Nanobody variants against a DUF3303 domain-containing protein

Target, a DUF3303 domain-containing protein: MDAAILVHMKEGKTYEDWEELMLNAYDNRKEVEDGKIVYGKANDNTAIILRFDFDPAEMAKRLEDLEFMERVAEVVESREMFSLSPMQRP

Starting nanobody, numbered sequentially along the chain: DVQLVESGGGLVQPGGSLRLSCAASGFTIYDAAMGWFRQAPGKEREFIGAIAKGTNDKFYAISEKGRFTISRDNSKNTLYLQMNSLRPEDTAVYYCAKLKYFFSRDPEDVDYWGQGTLVTVSS

Computed backbone of the complex, before any changes:
């Protein structure tokens, strides 16, 4: 599955707080190097991530990792995810 | 017993807004992945979006292009679908669902369905 993810930060947290958390989680740094994760700053409170070729069942299990999700909850207010498909028309 | 009861459907003009509710019983919605589907006449049941168990993370089908928002109120054990900028093609029966997992998009990955609520978008 390919997806776009909008990450909305908690008040008082920054893109840089999120970026450090994201890069140090699981194998994310390697996935960035391999082009499976592309990400950037949308504004001071929002990051955008593109993830390519991820396993939906394995990703769902990460959302149940309570220790990791407690750290995420310190920085992230919410995430909105969208499945990607090739653009058919301009 | 698990039950899901949708409400808030009805007739609305194009461009209008509507909020659907889904009252859950027999489980705590915060502890489950929850979602919305719809079925237009003559079509298959279509995934709209989901909200993750234990967080405010959401997953949307790209087809609604950001017009729909999923939320929940844990104190009322109720799931919501806010629908904006409604179009005639949004006419369908809308179903609340308890999902097998957060990224469930197929009807086969639904543990429990609600009865559905009809939304009609017409001039």

Every structure and effect on binding reported here came from modelling and a computed interface score, not from an experiment.

Candidate 1. Tyr101→Gly + Arg105→Glu changed two residues in the binder's CDR3 loop. Tyr101 had rested on the target's helical Pro56 and Ala60, and Arg105 on target Met1. The pair was predicted to destabilize the complex, and the starting design remained the running best. No reliable binding pose emerged. Loss of the ring, a looser backbone or the charge reversal could each have been responsible.

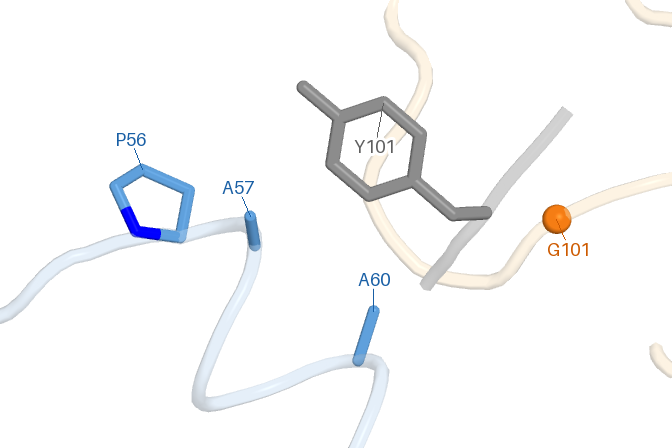
Tyr101→Gly beside target Pro56, Ala57 and Ala60, with the old side chain gray, the new one orange and target residues blue. Here and below, any dashes link polar atoms that lie close in one sampled model; some don't hold up in repeat predictions, and the text doesn't count them.

Candidate 2. Phe103→Tyr added a hydroxyl to a CDR3 ring that lay among target Met1, Phe54, Pro56, Met59, Ala60 and Met81. By the score, this candidate was far inferior, and it was dropped. It could not be placed on the target with confidence. That hydrophobic pocket probably offered the hydroxyl neither room nor a hydrogen-bond partner to replace the water it would shed.

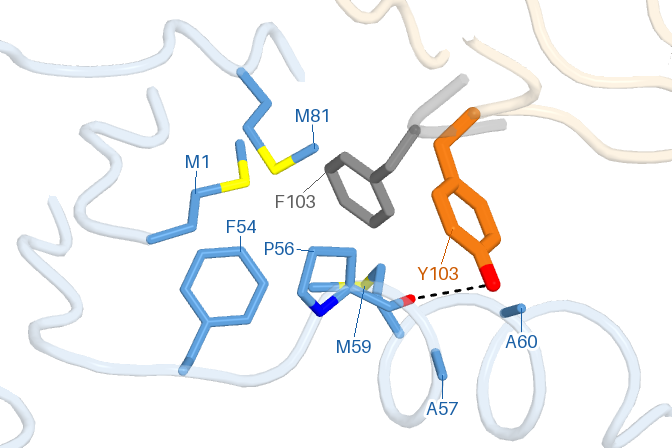
Phe103→Tyr among target Met1, Phe54, Pro56, Met59, Ala60 and Met81.

Candidate 3. Thr55→Asp put an acid at a CDR2 position that had only grazed target Met69. The swap was predicted to be tolerated, without gain, and was not kept. Asp55 found no lasting partner. Binder Asn56 and Tyr60 gained backbone hydrogen bonds with target Arg79 and Ser83, respectively, while binder Asp57 lost its bond to the Arg79 backbone. These shifts may have roughly cancelled.

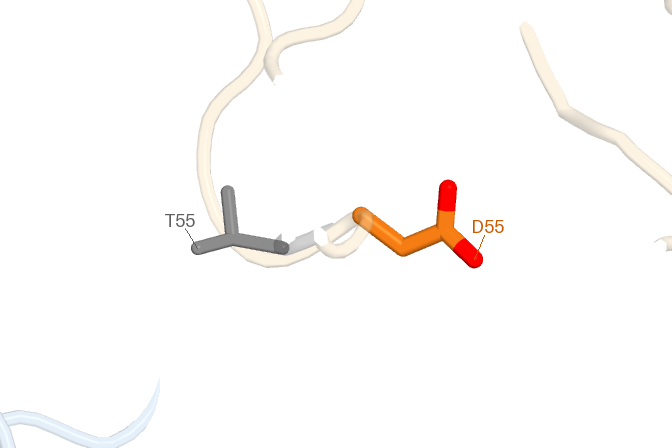
Thr55→Asp, with the old binder laid onto the new pose and no target residue near enough to draw.

Candidate 4. In Asn56→Tyr + Tyr101→Leu, the old asparagine had brushed target Glu77, Ser78 and Arg79, and the old tyrosine had covered target Pro56 and Ala60. The result was expected to be a weaker binder and was set aside. Its pose was uncertain. A ring may have been too bulky at binder position 56, or leucine a poor replacement for the flat side chain at 101.

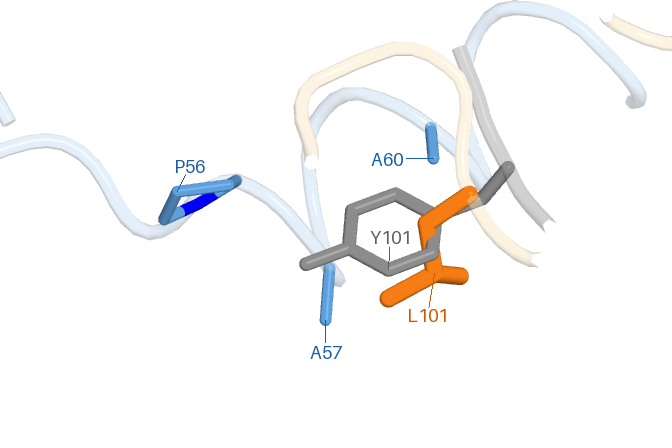
Tyr101→Leu next to target Pro56, Ala57 and Ala60.

Candidate 5. Tyr101→Leu + Phe103→Thr replaced the ring over target Pro56 and Ala60 and the ring in the pocket around target Phe54 and Met59. Together they were predicted to be severely damaging, and the running best stood. The model gave no dependable pose. Small, polar threonine seemed unlikely to fill the pocket, although its effect could not be separated from that of leucine.

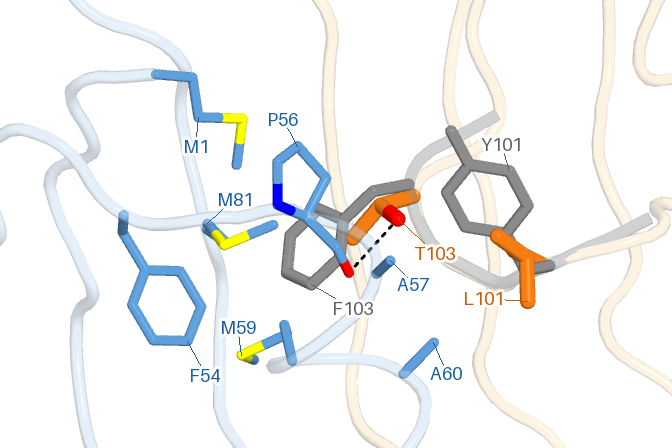
Tyr101→Leu + Phe103→Thr with target Met1, Phe54, Pro56, Met59, Ala60 and Met81.

Candidate 6. Asn56→Pro altered the CDR2 residue lying loosely along the target strand at Glu77, Ser78 and Arg79. The candidate was about level with the running best by the score and was not carried forward. Proline made the same faint contacts, which suggested that the asparagine's amide had contributed little and that the loop could accept a constrained backbone here.

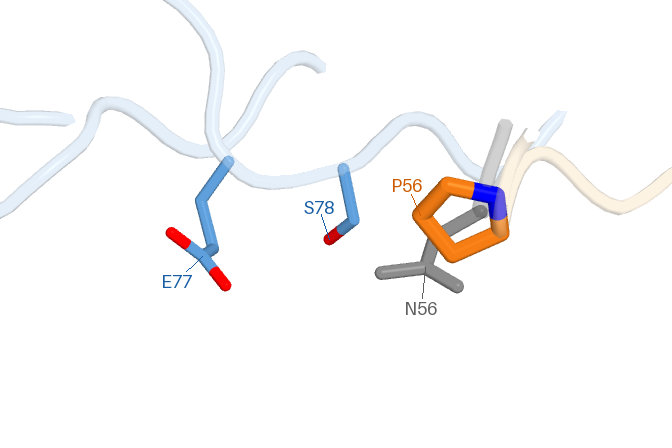
Binder Asn56→Pro near target Glu77 and Ser78.

Candidate 7. Arg105→Glu, this time alone, reversed the charge of the residue leaning on target Met1. It was predicted to leave the stability of the complex essentially unchanged, so the start was retained. Glu105 only skimmed target Met1 and Ser83. A positive charge appeared unnecessary here, which pointed to Tyr101→Gly as the likelier cause of the loss in candidate 1.

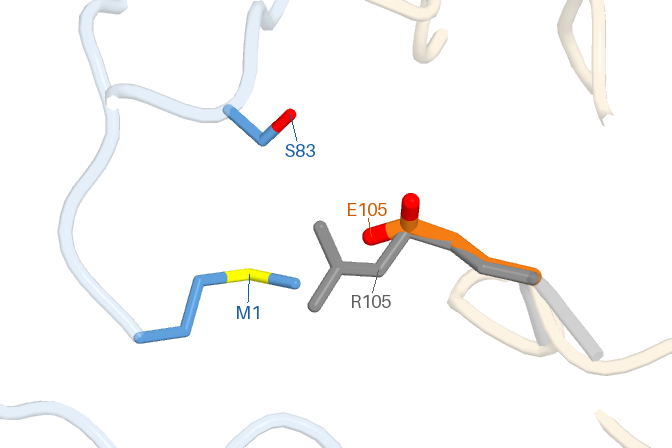
Arg105→Glu beside target Met1 and Ser83.

Candidate 8. Asn56→Asp + Lys58→Gln made CDR2 more negative. Asn56 had lightly touched target Glu77 through Arg79, and Lys58 had formed backbone-to-backbone hydrogen bonds with target Arg79 and Met81. The swaps were predicted to destabilize the complex greatly and were discarded. No trustworthy pose was found. Glutamine can make the same backbone bonds, so those contacts did not explain the result. Repulsion from the target strand's Glu77 and Glu80 was one possibility.

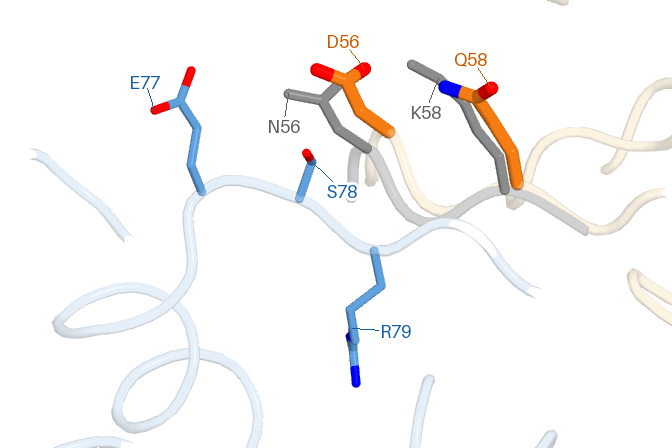
Asn56→Asp + Lys58→Gln along target Glu77, Ser78 and Arg79.

Candidate 9. Phe59→Tyr placed a hydroxyl on the CDR2 ring nestled against target Met1, Met81, Phe82 and Ser83. A weaker binder was expected, and phenylalanine stayed. The new complex could not be modelled reliably. As at position 103, though at less cost, a polar tip probably suited the largely nonpolar surroundings poorly.

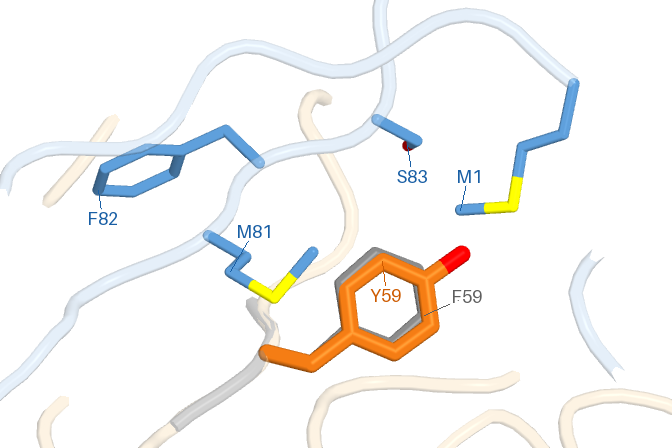
Phe59→Tyr against target Met1, Met81, Phe82 and Ser83.

Candidate 10. Asn56→Thr introduced a small branched side chain where asparagine had made glancing contact with target Glu77, Ser78 and Arg79. The score hardly distinguished it from the running best, which held. Thr56 formed a hydrogen bond to the backbone of target Glu77, but binder Asp57 lost its own to the backbone of target Arg79. Trading one bond for another apparently brought no net benefit.

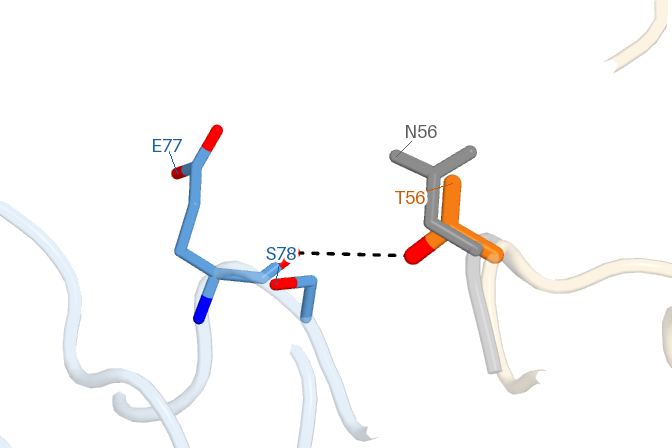
Asn56→Thr near target Glu77 and Ser78.

Candidate 11. Arg105→Lys preserved the positive charge of the side chain resting on target Met1. The swap was predicted to be advantageous, and this candidate became the running best. Lys105 rested on Met1 too, so the contacts offered no explanation. Since glutamate had been tolerated, the fit of the slimmer side chain may have mattered more than charge.

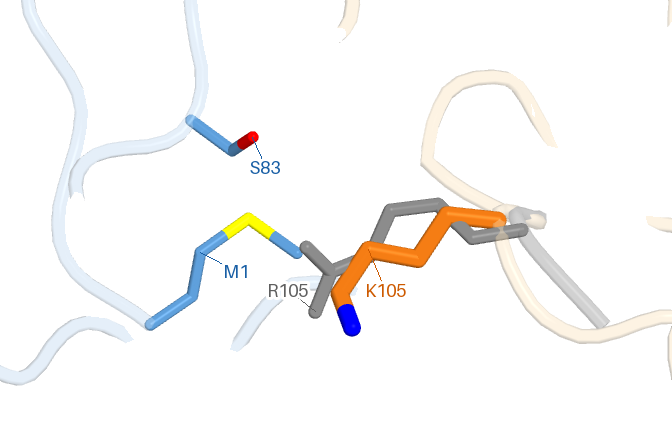
Arg105→Lys beside target Met1 and Ser83.

Candidate 12. Lys53→His changed a CDR2 residue that lay against the target's helical Glu64 and formed a salt bridge with it. This was inferior by the score to the Lys105 design and was not adopted. His53 still touched Glu64, but the salt bridge was gone. Histidine is shorter and mostly uncharged at neutral pH, so the missing ion pair was the probable cost.

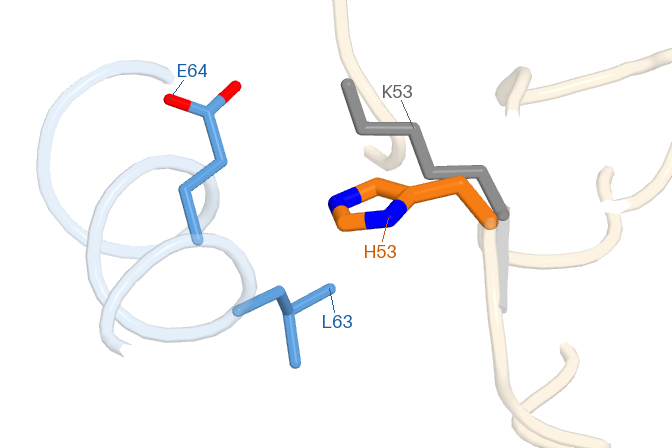
Lys53→His facing target Leu63 and Glu64.

Candidate 13. Asn56→Ile put a branched hydrocarbon in place of the amide that had scarcely reached target Glu77, Ser78 and Arg79. It was predicted to stabilize the complex and joined Lys105 in the running best. Ile56 settled against target Met69, Ala73, Ser78 and Arg79 and made a backbone hydrogen bond with Arg79. Binder Asp57 lost its bond to that backbone but reached target Leu63, and binder Ile62 regained contact with target Phe82. Isoleucine probably covered a nonpolar patch between helix and strand that asparagine, proline and threonine had left unused.

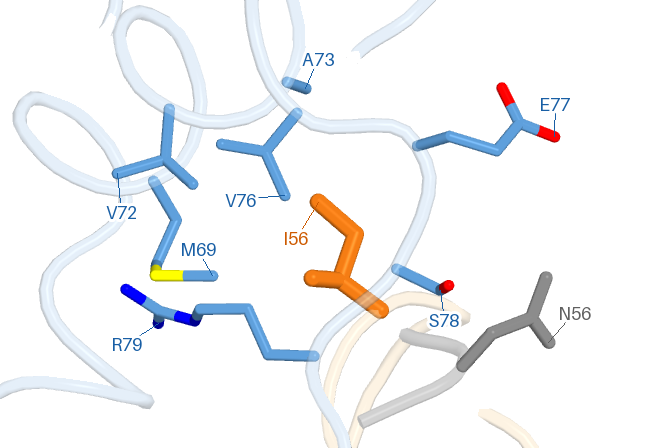
Asn56→Ile with target Met69, Val72, Ala73, Ser78 and Arg79.

Candidate 14. Tyr101→His + Phe102→Ile exchanged adjacent CDR3 rings. In the running best, Tyr101 touched target Ala60, and Phe102 lay on target Leu63 and Met81. The candidate was expected to be a stronger binder, and both swaps were carried forward. His101 contacted target Pro56 as well as Ala60, Ile102 only grazed Leu63 and Met81, and binder Phe103 extended its contacts to Leu63. Smaller neighbours may have let Phe103 seat more fully, but neither swap could be credited alone.

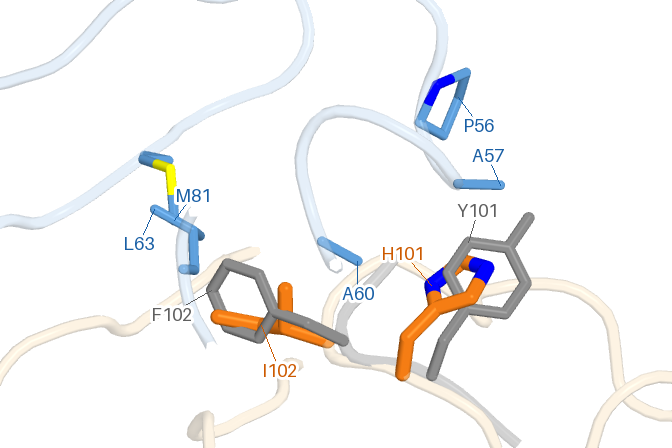
Tyr101→His + Phe102→Ile with target Pro56, Ala57, Ala60, Leu63 and Met81.

Candidate 15. Ile56→Asn + His101→Tyr restored two starting residues. Ile56 had by now engaged target Met69, Val72, Ala73, Ser78 and Arg79, while His101 sat on target Pro56 and Ala60. The score rated this far inferior, and the running best was unchanged. Tyr101 kept both contacts, whereas Asn56 lost the backbone bond and retained only a faint touch on Arg79. Binder Asp57 shifted from target Leu63 and Met81 toward Arg79. The contacts implicated the loss of isoleucine, though the paired swaps left that unproven.

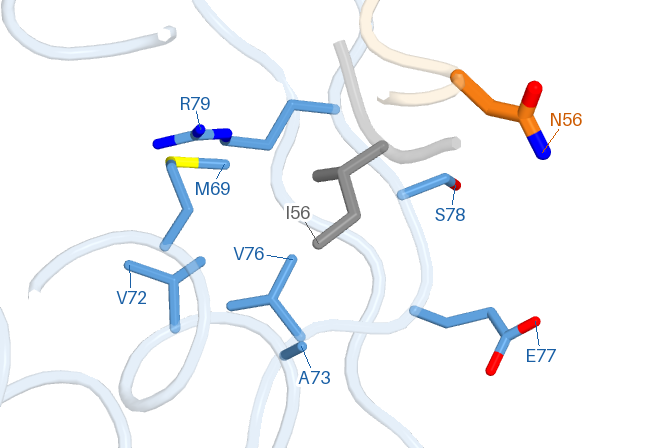
Ile56→Asn with target Met69, Val72, Ala73, Ser78 and Arg79.

Candidate 16. Lys58→Arg substituted one basic residue for another where the binder's backbone paired with target Arg79 and Met81. It was predicted to be tolerated but no better, and lysine was retained. Arg58 made the same backbone bonds, although binder His101 slipped off target Pro56. Preserving both the pairing and the charge plausibly accounted for the neutral result.

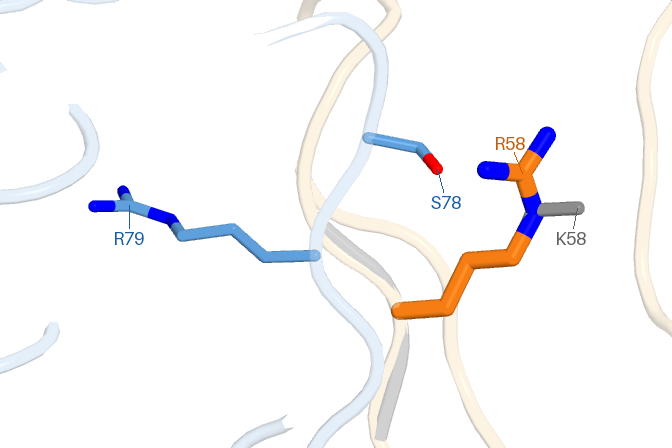
Lys58→Arg alongside target Ser78 and Arg79.

Candidate 17. Asp57→Arg + Phe59→Pro changed the residues flanking Lys58. Asp57 had formed a salt bridge with target Arg79 and touched Leu63 and Met81, while Phe59 had lain against target Met1 and Met81 through Ser83. The combination was predicted to be highly damaging and was rejected. No convincing pose remained. Arginine probably repelled Arg79, and proline both removed an aromatic ring and may have distorted the paired backbone. Their separate shares were unknown.

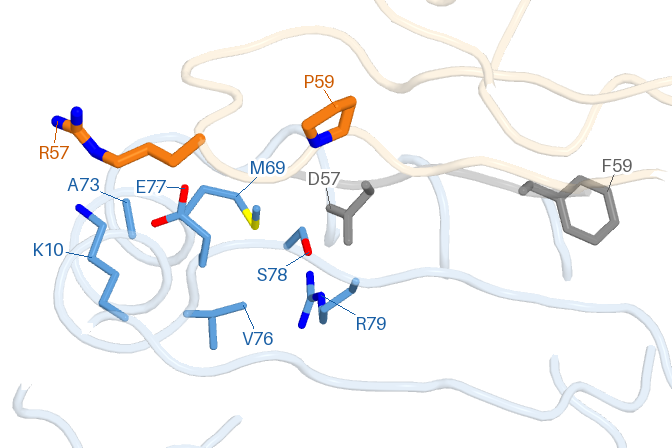
Asp57→Arg + Phe59→Pro laid onto the earlier design's pose, with target Lys10, Met69, Ala73 and Val76 through Arg79.

Candidate 18. Phe103→Gly removed the side chain surrounded by target Met1, Phe54, Pro56, Met59, Ala60, Leu63 and Met81. A much weaker binder was expected, and the swap was not kept. The binder's placement became uncertain. Glycine presumably left the pocket empty and the loop more flexible. Together with the tyrosine and threonine candidates, this suggested a need for both bulk and a fully nonpolar side chain.

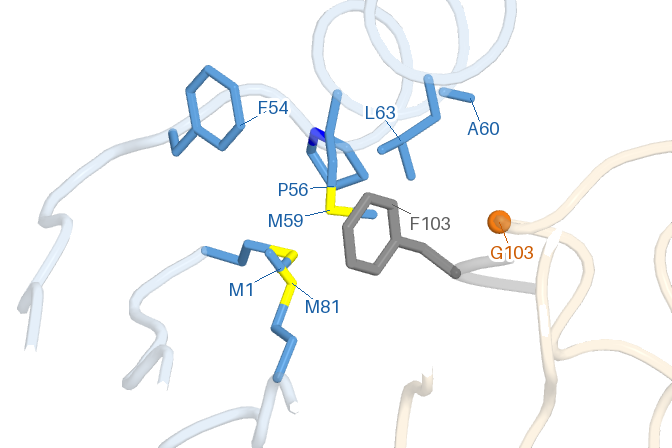
Phe103→Gly among target Met1, Phe54, Pro56, Met59, Ala60, Leu63 and Met81.

The best design overall was candidate 14, carrying Asn56→Ile + Tyr101→His + Phe102→Ile + Arg105→Lys. It was far superior to the start by the score, and its interface was predicted with confidence.

Final sequence: DVQLVESGGGLVQPGGSLRLSCAASGFTIYDAAMGWFRQAPGKEREFIGAIAKGTIDKFYAISEKGRFTISRDNSKNTLYLQMNSLRPEDTAVYYCAKLKHIFSKDPEDVDYWGQGTLVTVSS

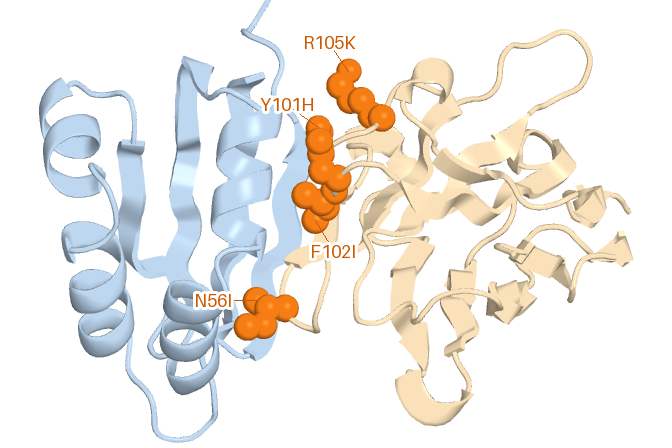
The whole final complex, with the target pale blue, the binder pale orange and side chains that differ from the start as orange spheres.

Against this target, the predictions favored a binder that paired its backbone with a target strand and covered the nonpolar surfaces nearby. Binder Ile56, Lys58 and Tyr60 supplied the backbone bonds to target Arg79 and Met81. Phenylalanine was preferred at 103, in the pocket around target Phe54 and Met59, and at 59, over target Met1 and Met81 through Ser83. Hydrophobic isoleucine at 56 reached target Met69, Val72 and Ala73, while framework Tyr60 and Ile62 covered target Phe82.

The favored design also matched two charges, setting binder Lys53 against target Glu64 and binder Asp57 against target Arg79. His101 and Ile102 were preferred as a pair, lysine did best at 105, and either lysine or arginine served at 58. The predictions argued against adding a hydroxyl at 59 or 103, stripping the ring from 103, or giving up the charge at 53. On the evidence of paired swaps only, they also disfavored glycine or leucine at 101, Asp56 with Gln58, and Arg57 with Pro59.